# Substitutions in a minibinder against an SRPBCC family protein

The target was an SRPBCC family protein from Actinomycetes.

Target sequence: MPGQPPSVAASDKQVTEPVLEDGIEIDAPIDRVWALVKDVRRMPDWSPQVRSTRLRSGYLEIASGAQFTSLNSEAGLDWTTHGEIVRCTAERELAFRIEENWVIWSFLLERTESGGTRLTQRRETPDGISPLSKKLTETYLGGYEAFTASMRAGMRQTLENIKAEAERGGSI

Starting binder sequence: DDEKKFKVIKIVLESLYDRLKKAGKDTTEVEEMLEKFKKAETSDEKKELYKEGKALVERIADENGLYFSERPGQ

A model of the two together, with the target as the first chain:
């Protein structure tokens, strides 16, 4: 069977965060958009906090199970995250889980009727949020609302940067 | 700022303690660091302890294959 949609067991005892989702329409063919978003090593090109992303030693390809490390910096704080690609279905979905907090980030692609691409970015916690991440969010300056606003702003910037790059490479 | 960083890394140290304890691993170094955090009074003490605490977290987490971050949810 090709990649299955996420199967979620009932997990009402886990601490979860609300799903965040944003989308953008890109005037570029889906194969072009896929080439950009499938490669987690390109995250520094899209996401303002990511300084670098490298596949972990022993991984050569972008595929389910591939592990990577990101170095991040924002507002005077530097931190490292470790991710694993959990779903990789060509021209449909790239999803990865962050080991520090258990968040799953995903990009979802659909063809539009005009021949372009609808790109959706999603942040969800189907495995819950790690206890440390929950505690850190509770202490976030400006509270949960400011944290969520920061996430939504980063997601929008990521989508806009991908759109700009995809449309720059297009020929009409 | 220095006071926020000190508070955040203390939370990370406490989480590390809990993970080591549940895994039946040695918690001595983390306990000793947390006692130093308890006694800190001045801004300069907290700034220095932040550096020491962060280095300890990074080393022990690496030695035990654990993943800890000072940043929530990203």
């Amino acid at each position: 069977m090709p990649g299955q949609p996420p199967s979620v067991a009932a997990s009402d005892k886990q601490v979860t965060e609300p799903v965040l989702e944003d989308g953008i329409e890109i005037d570029a063919p889906i194969d072009r958009v896929w080439a950009l978003v499938k490669d987690v090593r390109r995250m520094p090109d899209w996401s303002p906090q990511v300084r670098s992303t490298r596949l972990r030693s022993g991984y050569l390809e972008i595929a389910s199970g591939a592990q990577f490390t990101s170095l991040n910096s924002e507002a005077g704080l530097d931190w490292t995250t470790h991710g694993e690609i959990v779903r990789c279905t060509a021209e449909r979905e790239l999803a990865f889980r962050i080991e520090e907090n258990w968040v799953i980030w995903s990009f979802l692609l659909e063809r539009t009727e005009s021949g372009g691409t609808r790109l959706t970015q999603r942040r969800e916690t189907p495995d819950g949020i790690s206890p440390l991440s929950k505690k850190l969010t509770e202490t976030y300056l400006g509270g949960y609302e400011a944290f969520t606003a920061s996430m939504r702003a980063g997601m929008r910037q990521t989508l806009e940067n991908i759109k700009a790059e995809a449309e720059r490479g297009g020929s009409i | 700022d220095d006071e926020k960083k000190f508070k955040v890394i203390k939370i990370v140290l406490e989480s590390l303690y809990d993970r080591l304890k549940k895994a039946g691993k040695d918690t001595t170094e983390v306990e000793e660091m947390l006692e130093k955090f308890k006694k800190a009074e001045t801004s300069d003490e907290k700034k220095e302890l932040y550096k020491e605490g962060k280095a300890l977290v990074e080393r022990i987490a690496d030695e035990n294959g654990l993943y800890f971050s000072e940043r929530p949810g990203q």

All structures and binding changes described here were predicted by computation, not observed in experiments.

## 1. F68->Y and R71->F

Both substitutions lay in the binder's C-terminal loop. F68 rested against target L132, while R71 formed a salt bridge with target E74 and touched target L77 and W79.

The short version: likely much worse binding, so the starting design remained the template, the design on which the next mutant was built. The mutant could not be placed reliably on the target, leaving no contacts to explain the loss.

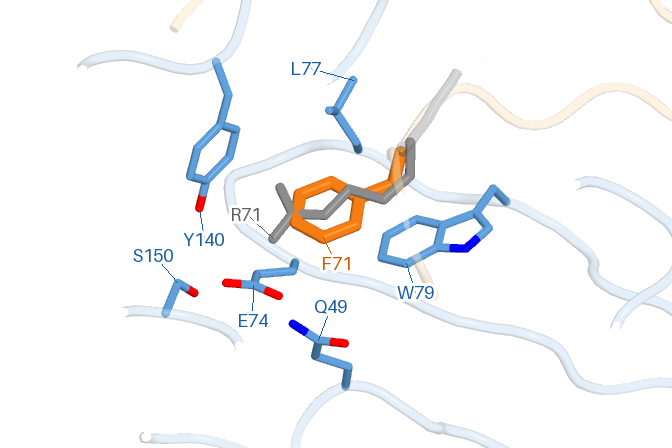
R71->F, with the old side chain in gray, the new one in orange, and target residues including E74, L77 and W79 in blue. Dashes in these pictures mark polar contacts in a single prediction; the description keeps to bonds found in a majority of the models.

## 2. F68->L

Leucine replaced the aromatic loop residue that lay against target L132.

Relative to the template, F68->L strengthened the predicted association and was carried forward. L68 still touched target L132, suggesting that a smaller, more flexible hydrophobic side chain fitted that surface better than a flat ring.

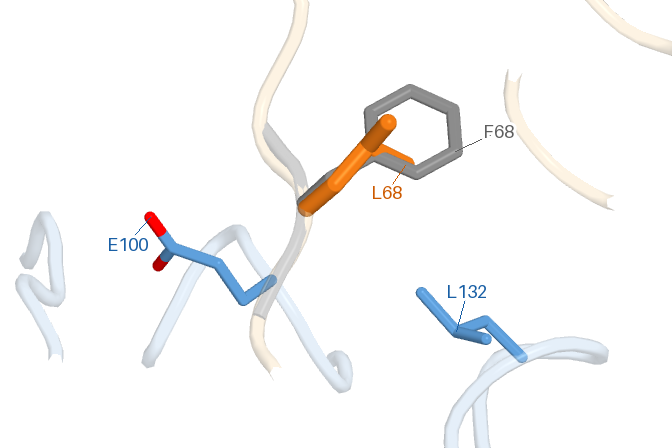
F68->L beside target E100 and L132.

## 3. S15->Y and R71->H

Binder S15, in helix 1, touched target L132. In the loop, R71 paired with target E74 and lay along target L77 and W79.

The pair was predicted to make the binder more potent, and this mutant became the template. Y15 kept the contact with target L132, while H71 hydrogen-bonded to target E74 and met target W79. Binder P72 gained a backbone hydrogen bond to target N101, although binder G73 lost its bonds to target R123 and S133. The compact histidine may have let the loop resettle while retaining a polar partner, but neither substitution was made alone.

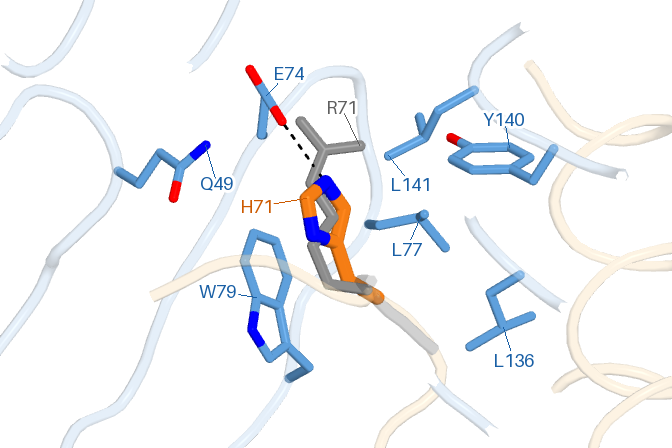
R71->H near target E74, L77 and W79.

## 4. L66->I and E70->F

In the binder's loop, L66 had no lasting contact with the target, and E70 leaned on target L77.

In brief, binding was likely far worse, and the template stood. I66 also lacked a steady partner, while F70 touched target L77 and W79. Binder V12 and L68 both lost target L132, so accommodating the pair may have shifted the binder off this hydrophobic patch.

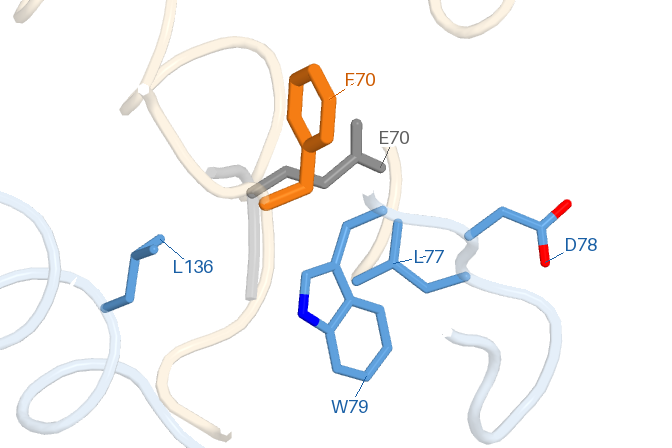
E70->F with target L77, D78, W79 and L136.

## 5. L68->I and P72->V

Binder L68 touched target L132. Further along the loop, P72 nestled among target S133, L136, T137, L141 and F147, its backbone hydrogen-bonded to target N101.

Compared with the template, the modelled association weakened greatly, and neither substitution was kept. I68 only grazed target E100 and L132, and V72 retained just target L136. Proline's ring probably both filled its recess and restrained the backbone, although either substitution could have contributed to the loss.

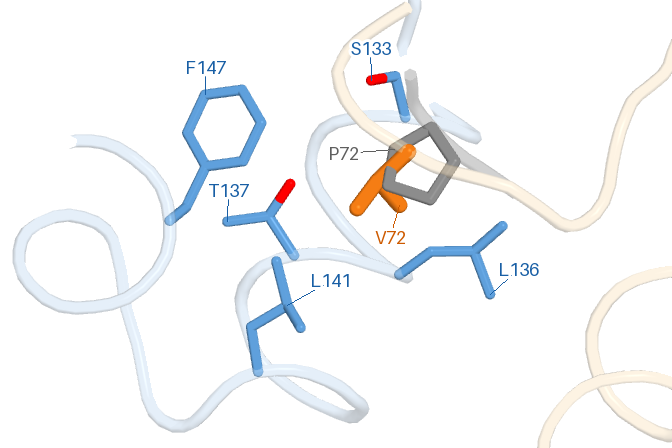
P72->V among target S133, L136, T137, L141 and F147.

## 6. S69->V

Binder S69, a small polar loop residue, sat against target E100.

Valine was predicted to render the binder far less potent than the template and was dropped. V69 touched a broader surface, comprising target E100, N101, L132, S133 and L136. However, binder P72 lost its hydrogen bond to target N101 and its packing with target S133 and F147. The branched side chain apparently made its contacts at the price of displacing the loop downstream.

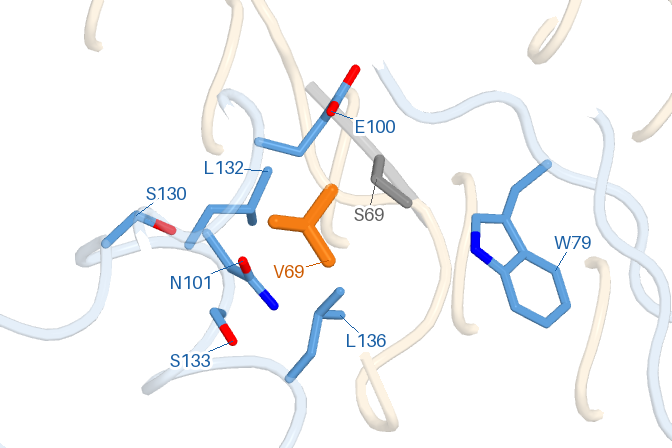
S69->V near target E100, N101, L132 and S133.

## 7. K54->L and Q74->K

Binder K54, in helix 3, hydrogen-bonded to the backbone of target D78. The terminal Q74 lightly brushed target residues including Q49, W79 and W105.

The verdict was likely much poorer binding, and the template was retained. L54, whose side chain cannot form hydrogen bonds, scarcely reached target D78. K74 made a salt bridge with target E74 and touched target Q49 and M151, but binder P72 lost its bond to target N101. The new charge pair presumably could not repay these losses.

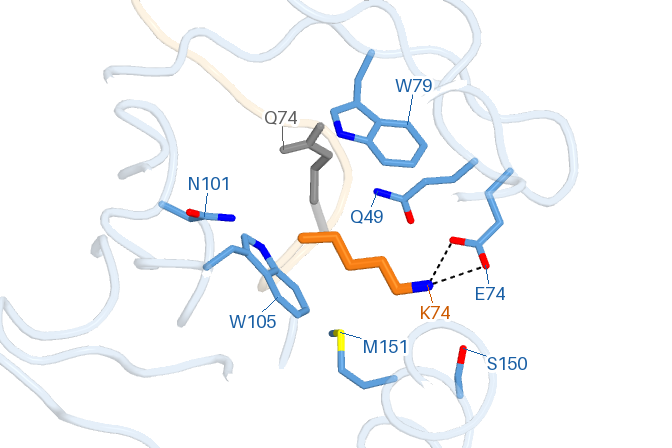
Q74->K with target Q49, E74 and M151.

## 8. I11->A and Y15->F

In binder helix 1, I11 lay against target K135, L136 and T139, and Y15 against target L132.

These substitutions weakened the computed association relative to the template and were discarded. A11 touched only target Y140, while F15 covered target P131 and L132. Lost hydrophobic bulk at position 11 was a plausible cause, though it was not tested separately.

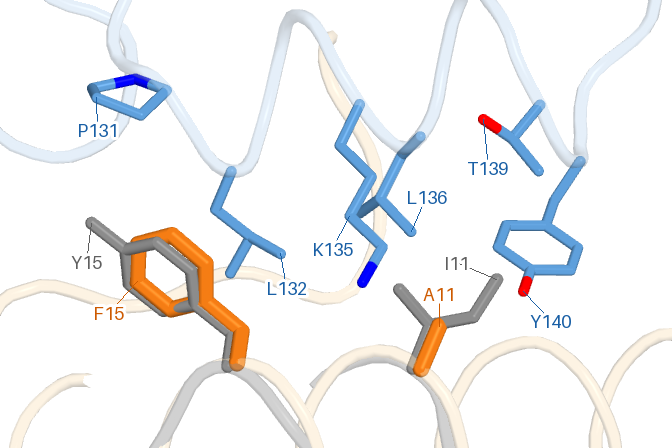
I11->A and Y15->F facing target P131, L132, K135, L136, T139 and Y140.

## 9. L68->Q and E70->L

The binder's loop residues L68 and E70 contacted target L132 and L77, respectively.

The mutant was expected to bind far less potently than the template and was set aside. Q68 stayed on target L132, L70 moved to target W79, and binder S69 lost target E100. A polar amide probably suited the target's leucine poorly, and the change at position 70 may also have redirected the loop.

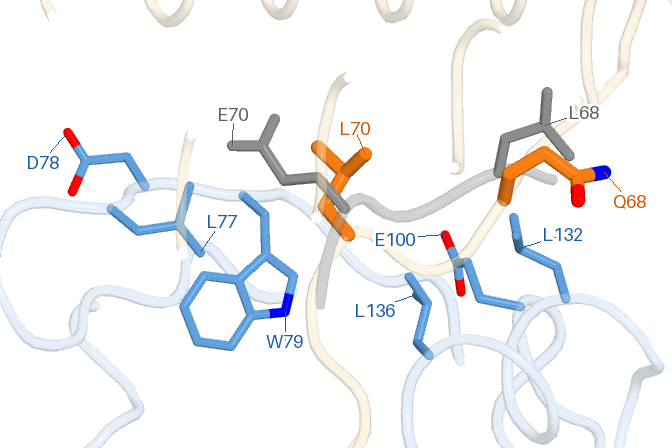
L68->Q and E70->L near target L77, W79, E100 and L132.

## 10. V8->I and I9->M

In binder helix 1, V8 touched target Y140, while I9 had no steady partner on the target.

In short, binding was likely better, and both substitutions entered the template. I8 reached target L77 as well as Y140, whereas M9 made no lasting contact. Isoleucine's extra carbon may have filled a gap between hydrophobic surfaces, though methionine, which favors helices, could have helped indirectly.

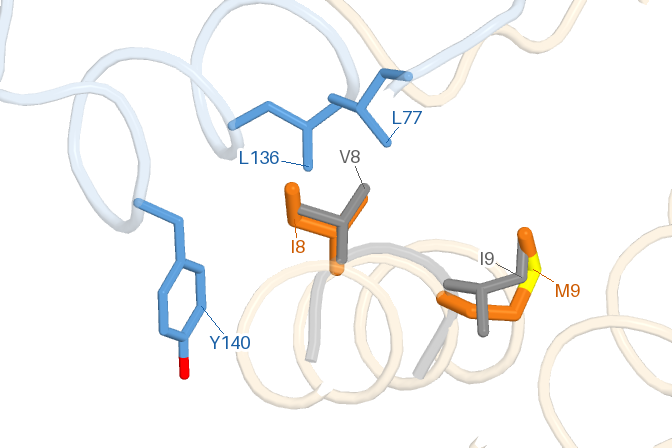
V8->I and I9->M with target L77, L136 and Y140.

## 11. L68->I

Binder L68, resting on target L132, was exchanged for its isomer.

Against the template, L68->I weakened the predicted association, so leucine stayed. As in mutant 5, I68 made only glancing contact with target E100 and L132. With size unchanged, shape was the probable cause: isoleucine branches closer to the backbone.

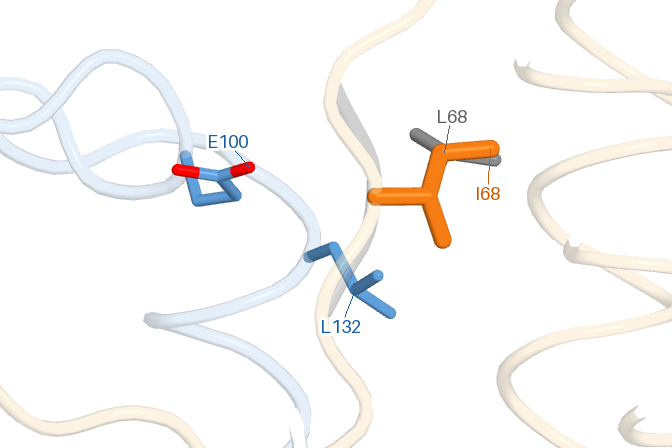
L68->I beside target E100 and L132.

## 12. E70->F and G73->N

In the binder's loop, E70 touched target L77, and the backbone of G73 hydrogen-bonded to target W79.

By prediction, the pair left the binder much less potent than the template, and it was not adopted. F70 shifted to target W79, while N73 hydrogen-bonded to target Q49 and touched target M151. Binder K54, S69 and P72 lost their contacts with target D78, E100 and S133, respectively, suggesting that the added bulk unseated neighboring parts of the interface.

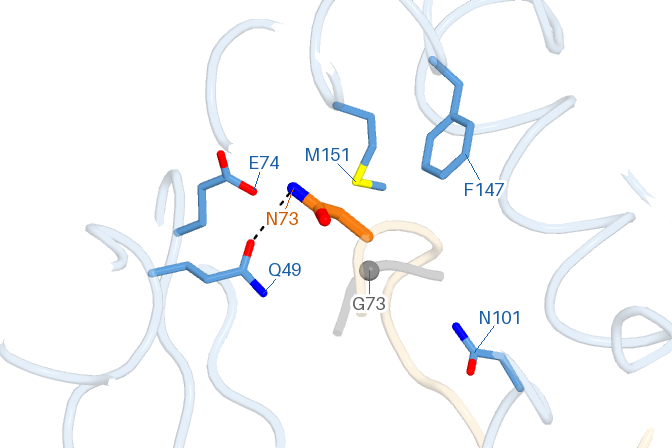
G73->N near target Q49, F147 and M151.

## 13. Y15->F and S69->V

Binder Y15 lay over target P131 and L132, and binder S69 adjoined target E100.

The short answer was likely far worse binding, leaving the template unchanged. F15 kept the tyrosine's partners, while V69 added target L132 and S133. Binder E70 lost target L77, and binder G73 lost its bond to target W79. Because S69->V alone had been very costly in mutant 6, loop displacement by valine was the likelier explanation.

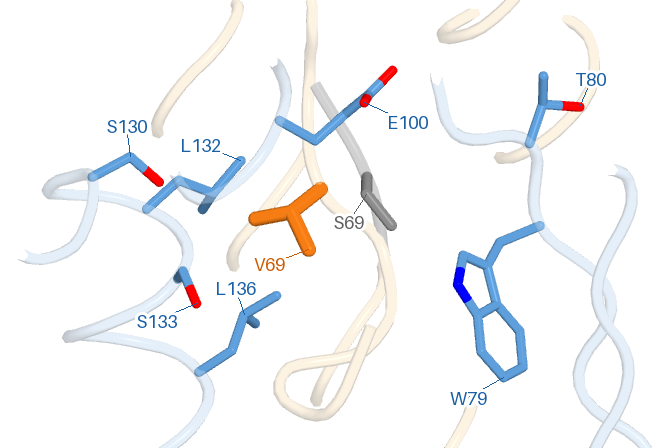
S69->V with target W79, E100, L132 and S133.

## 14. I11->E and G73->M

In this template, binder I11 contacted target L136, T139 and Y140, while binder G73 made its backbone bond to target W79.

The substitutions sharply weakened the modelled association and were not retained. E11 formed a salt bridge with target K135 and a hydrogen bond to target Y140. M73 kept the backbone bond and reached target Q49, F147, S150 and M151, while binder K5 lost its bond to the backbone of target G76. The contacts alone did not explain so large a loss; partly burying a charge or giving up glycine's backbone freedom might have.

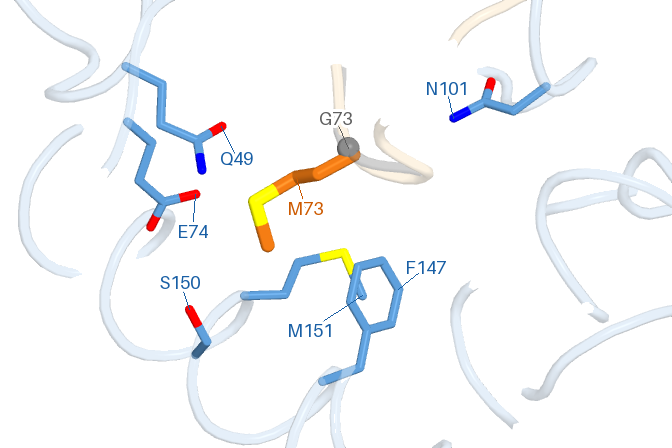
G73->M among target Q49, F147, S150 and M151.

## 15. L68->F

Binder L68, in contact with target L132, was returned to the original phenylalanine.

The reversion was predicted to make the binder less potent than the template, which kept its leucine. F68 still touched target L132, but neighboring S69 traded target E100 for W79. The ring may have nudged the loop aside, and the result agreed with mutant 2.

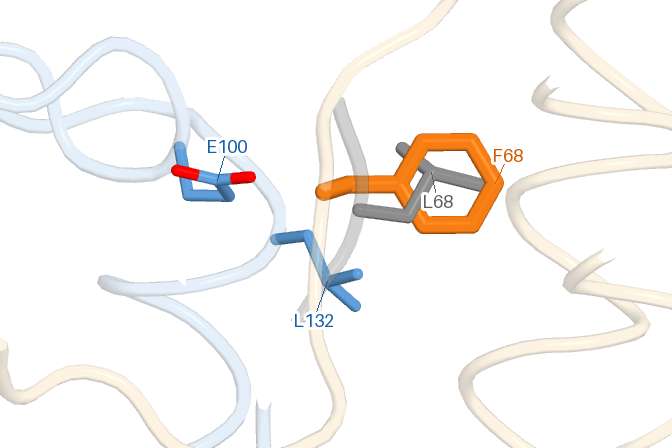
L68->F beside target E100 and L132.

## 16. Y15->N

A small amide replaced the helix 1 tyrosine that covered target P131 and L132.

The short version for Y15->N: likely no appreciable change in binding, so the template stayed. N15 touched only target L132, and binder Y67 gained a hydrogen bond to target R56. The aromatic ring thus appeared dispensable in this background.

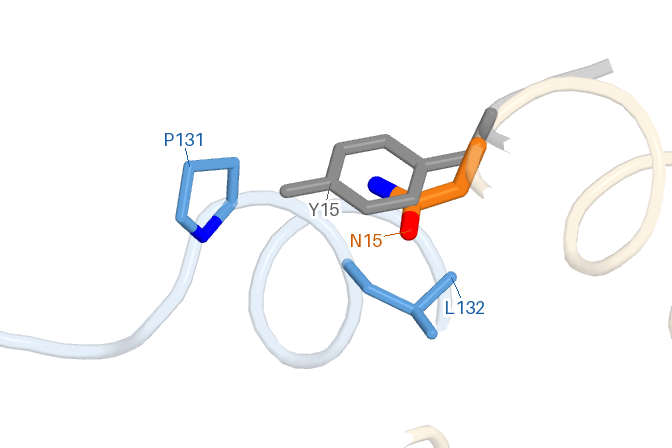
Y15->N with target P131 and L132.

## The final design and the target's preferences

The best design was mutant 10, which carried V8->I, I9->M, S15->Y, F68->L and R71->H. It was predicted to bind far better than the starting design, with a confidently modelled interface.

Final binder sequence: DDEKKFKIMKIVLEYLYDRLKKAGKDTTEVEEMLEKFKKAETSDEKKELYKEGKALVERIADENGLYLSEHPGQ

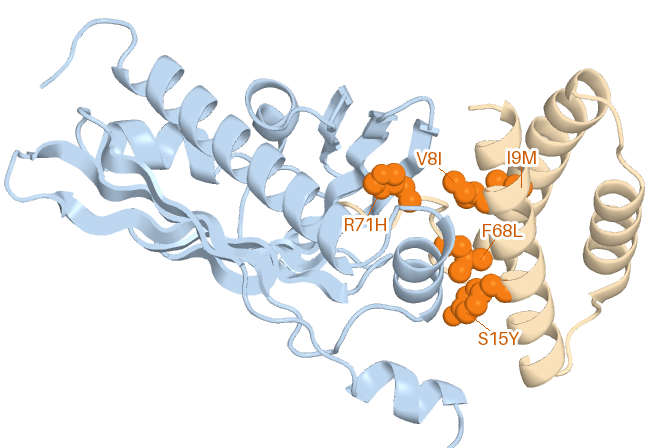
The final complex, with the target in pale blue, the binder in pale orange, and side chains that differ from the start as orange spheres.

The predictions favored an interface carried by binder helix 1 and the C-terminal loop, supported by a hydrogen bond from K54 in helix 3 to target D78. On helix 1, they favored substantial aliphatic side chains at positions 8 and 11, facing target L77, L136 and Y140, although both positions were changed only in paired substitutions. Binder position 15 accepted tyrosine or asparagine about equally.

In the loop, the clearest predicted preferences were for leucine over phenylalanine or isoleucine at position 68, against target L132, and for small, polar serine over valine at position 69. The best design also placed H71 against target E74 and W79, seated P72 beside target L141 and F147, and bonded the G73 backbone to target W79.

The predictions argued against hydrophobic replacements for binder K54 or E70, alanine or glutamate at position 11, valine at 72, larger residues at 73 and lysine at 74, all on the evidence of double mutants. Overall, they favored modest adjustments of fit over new contacts that displaced the loop.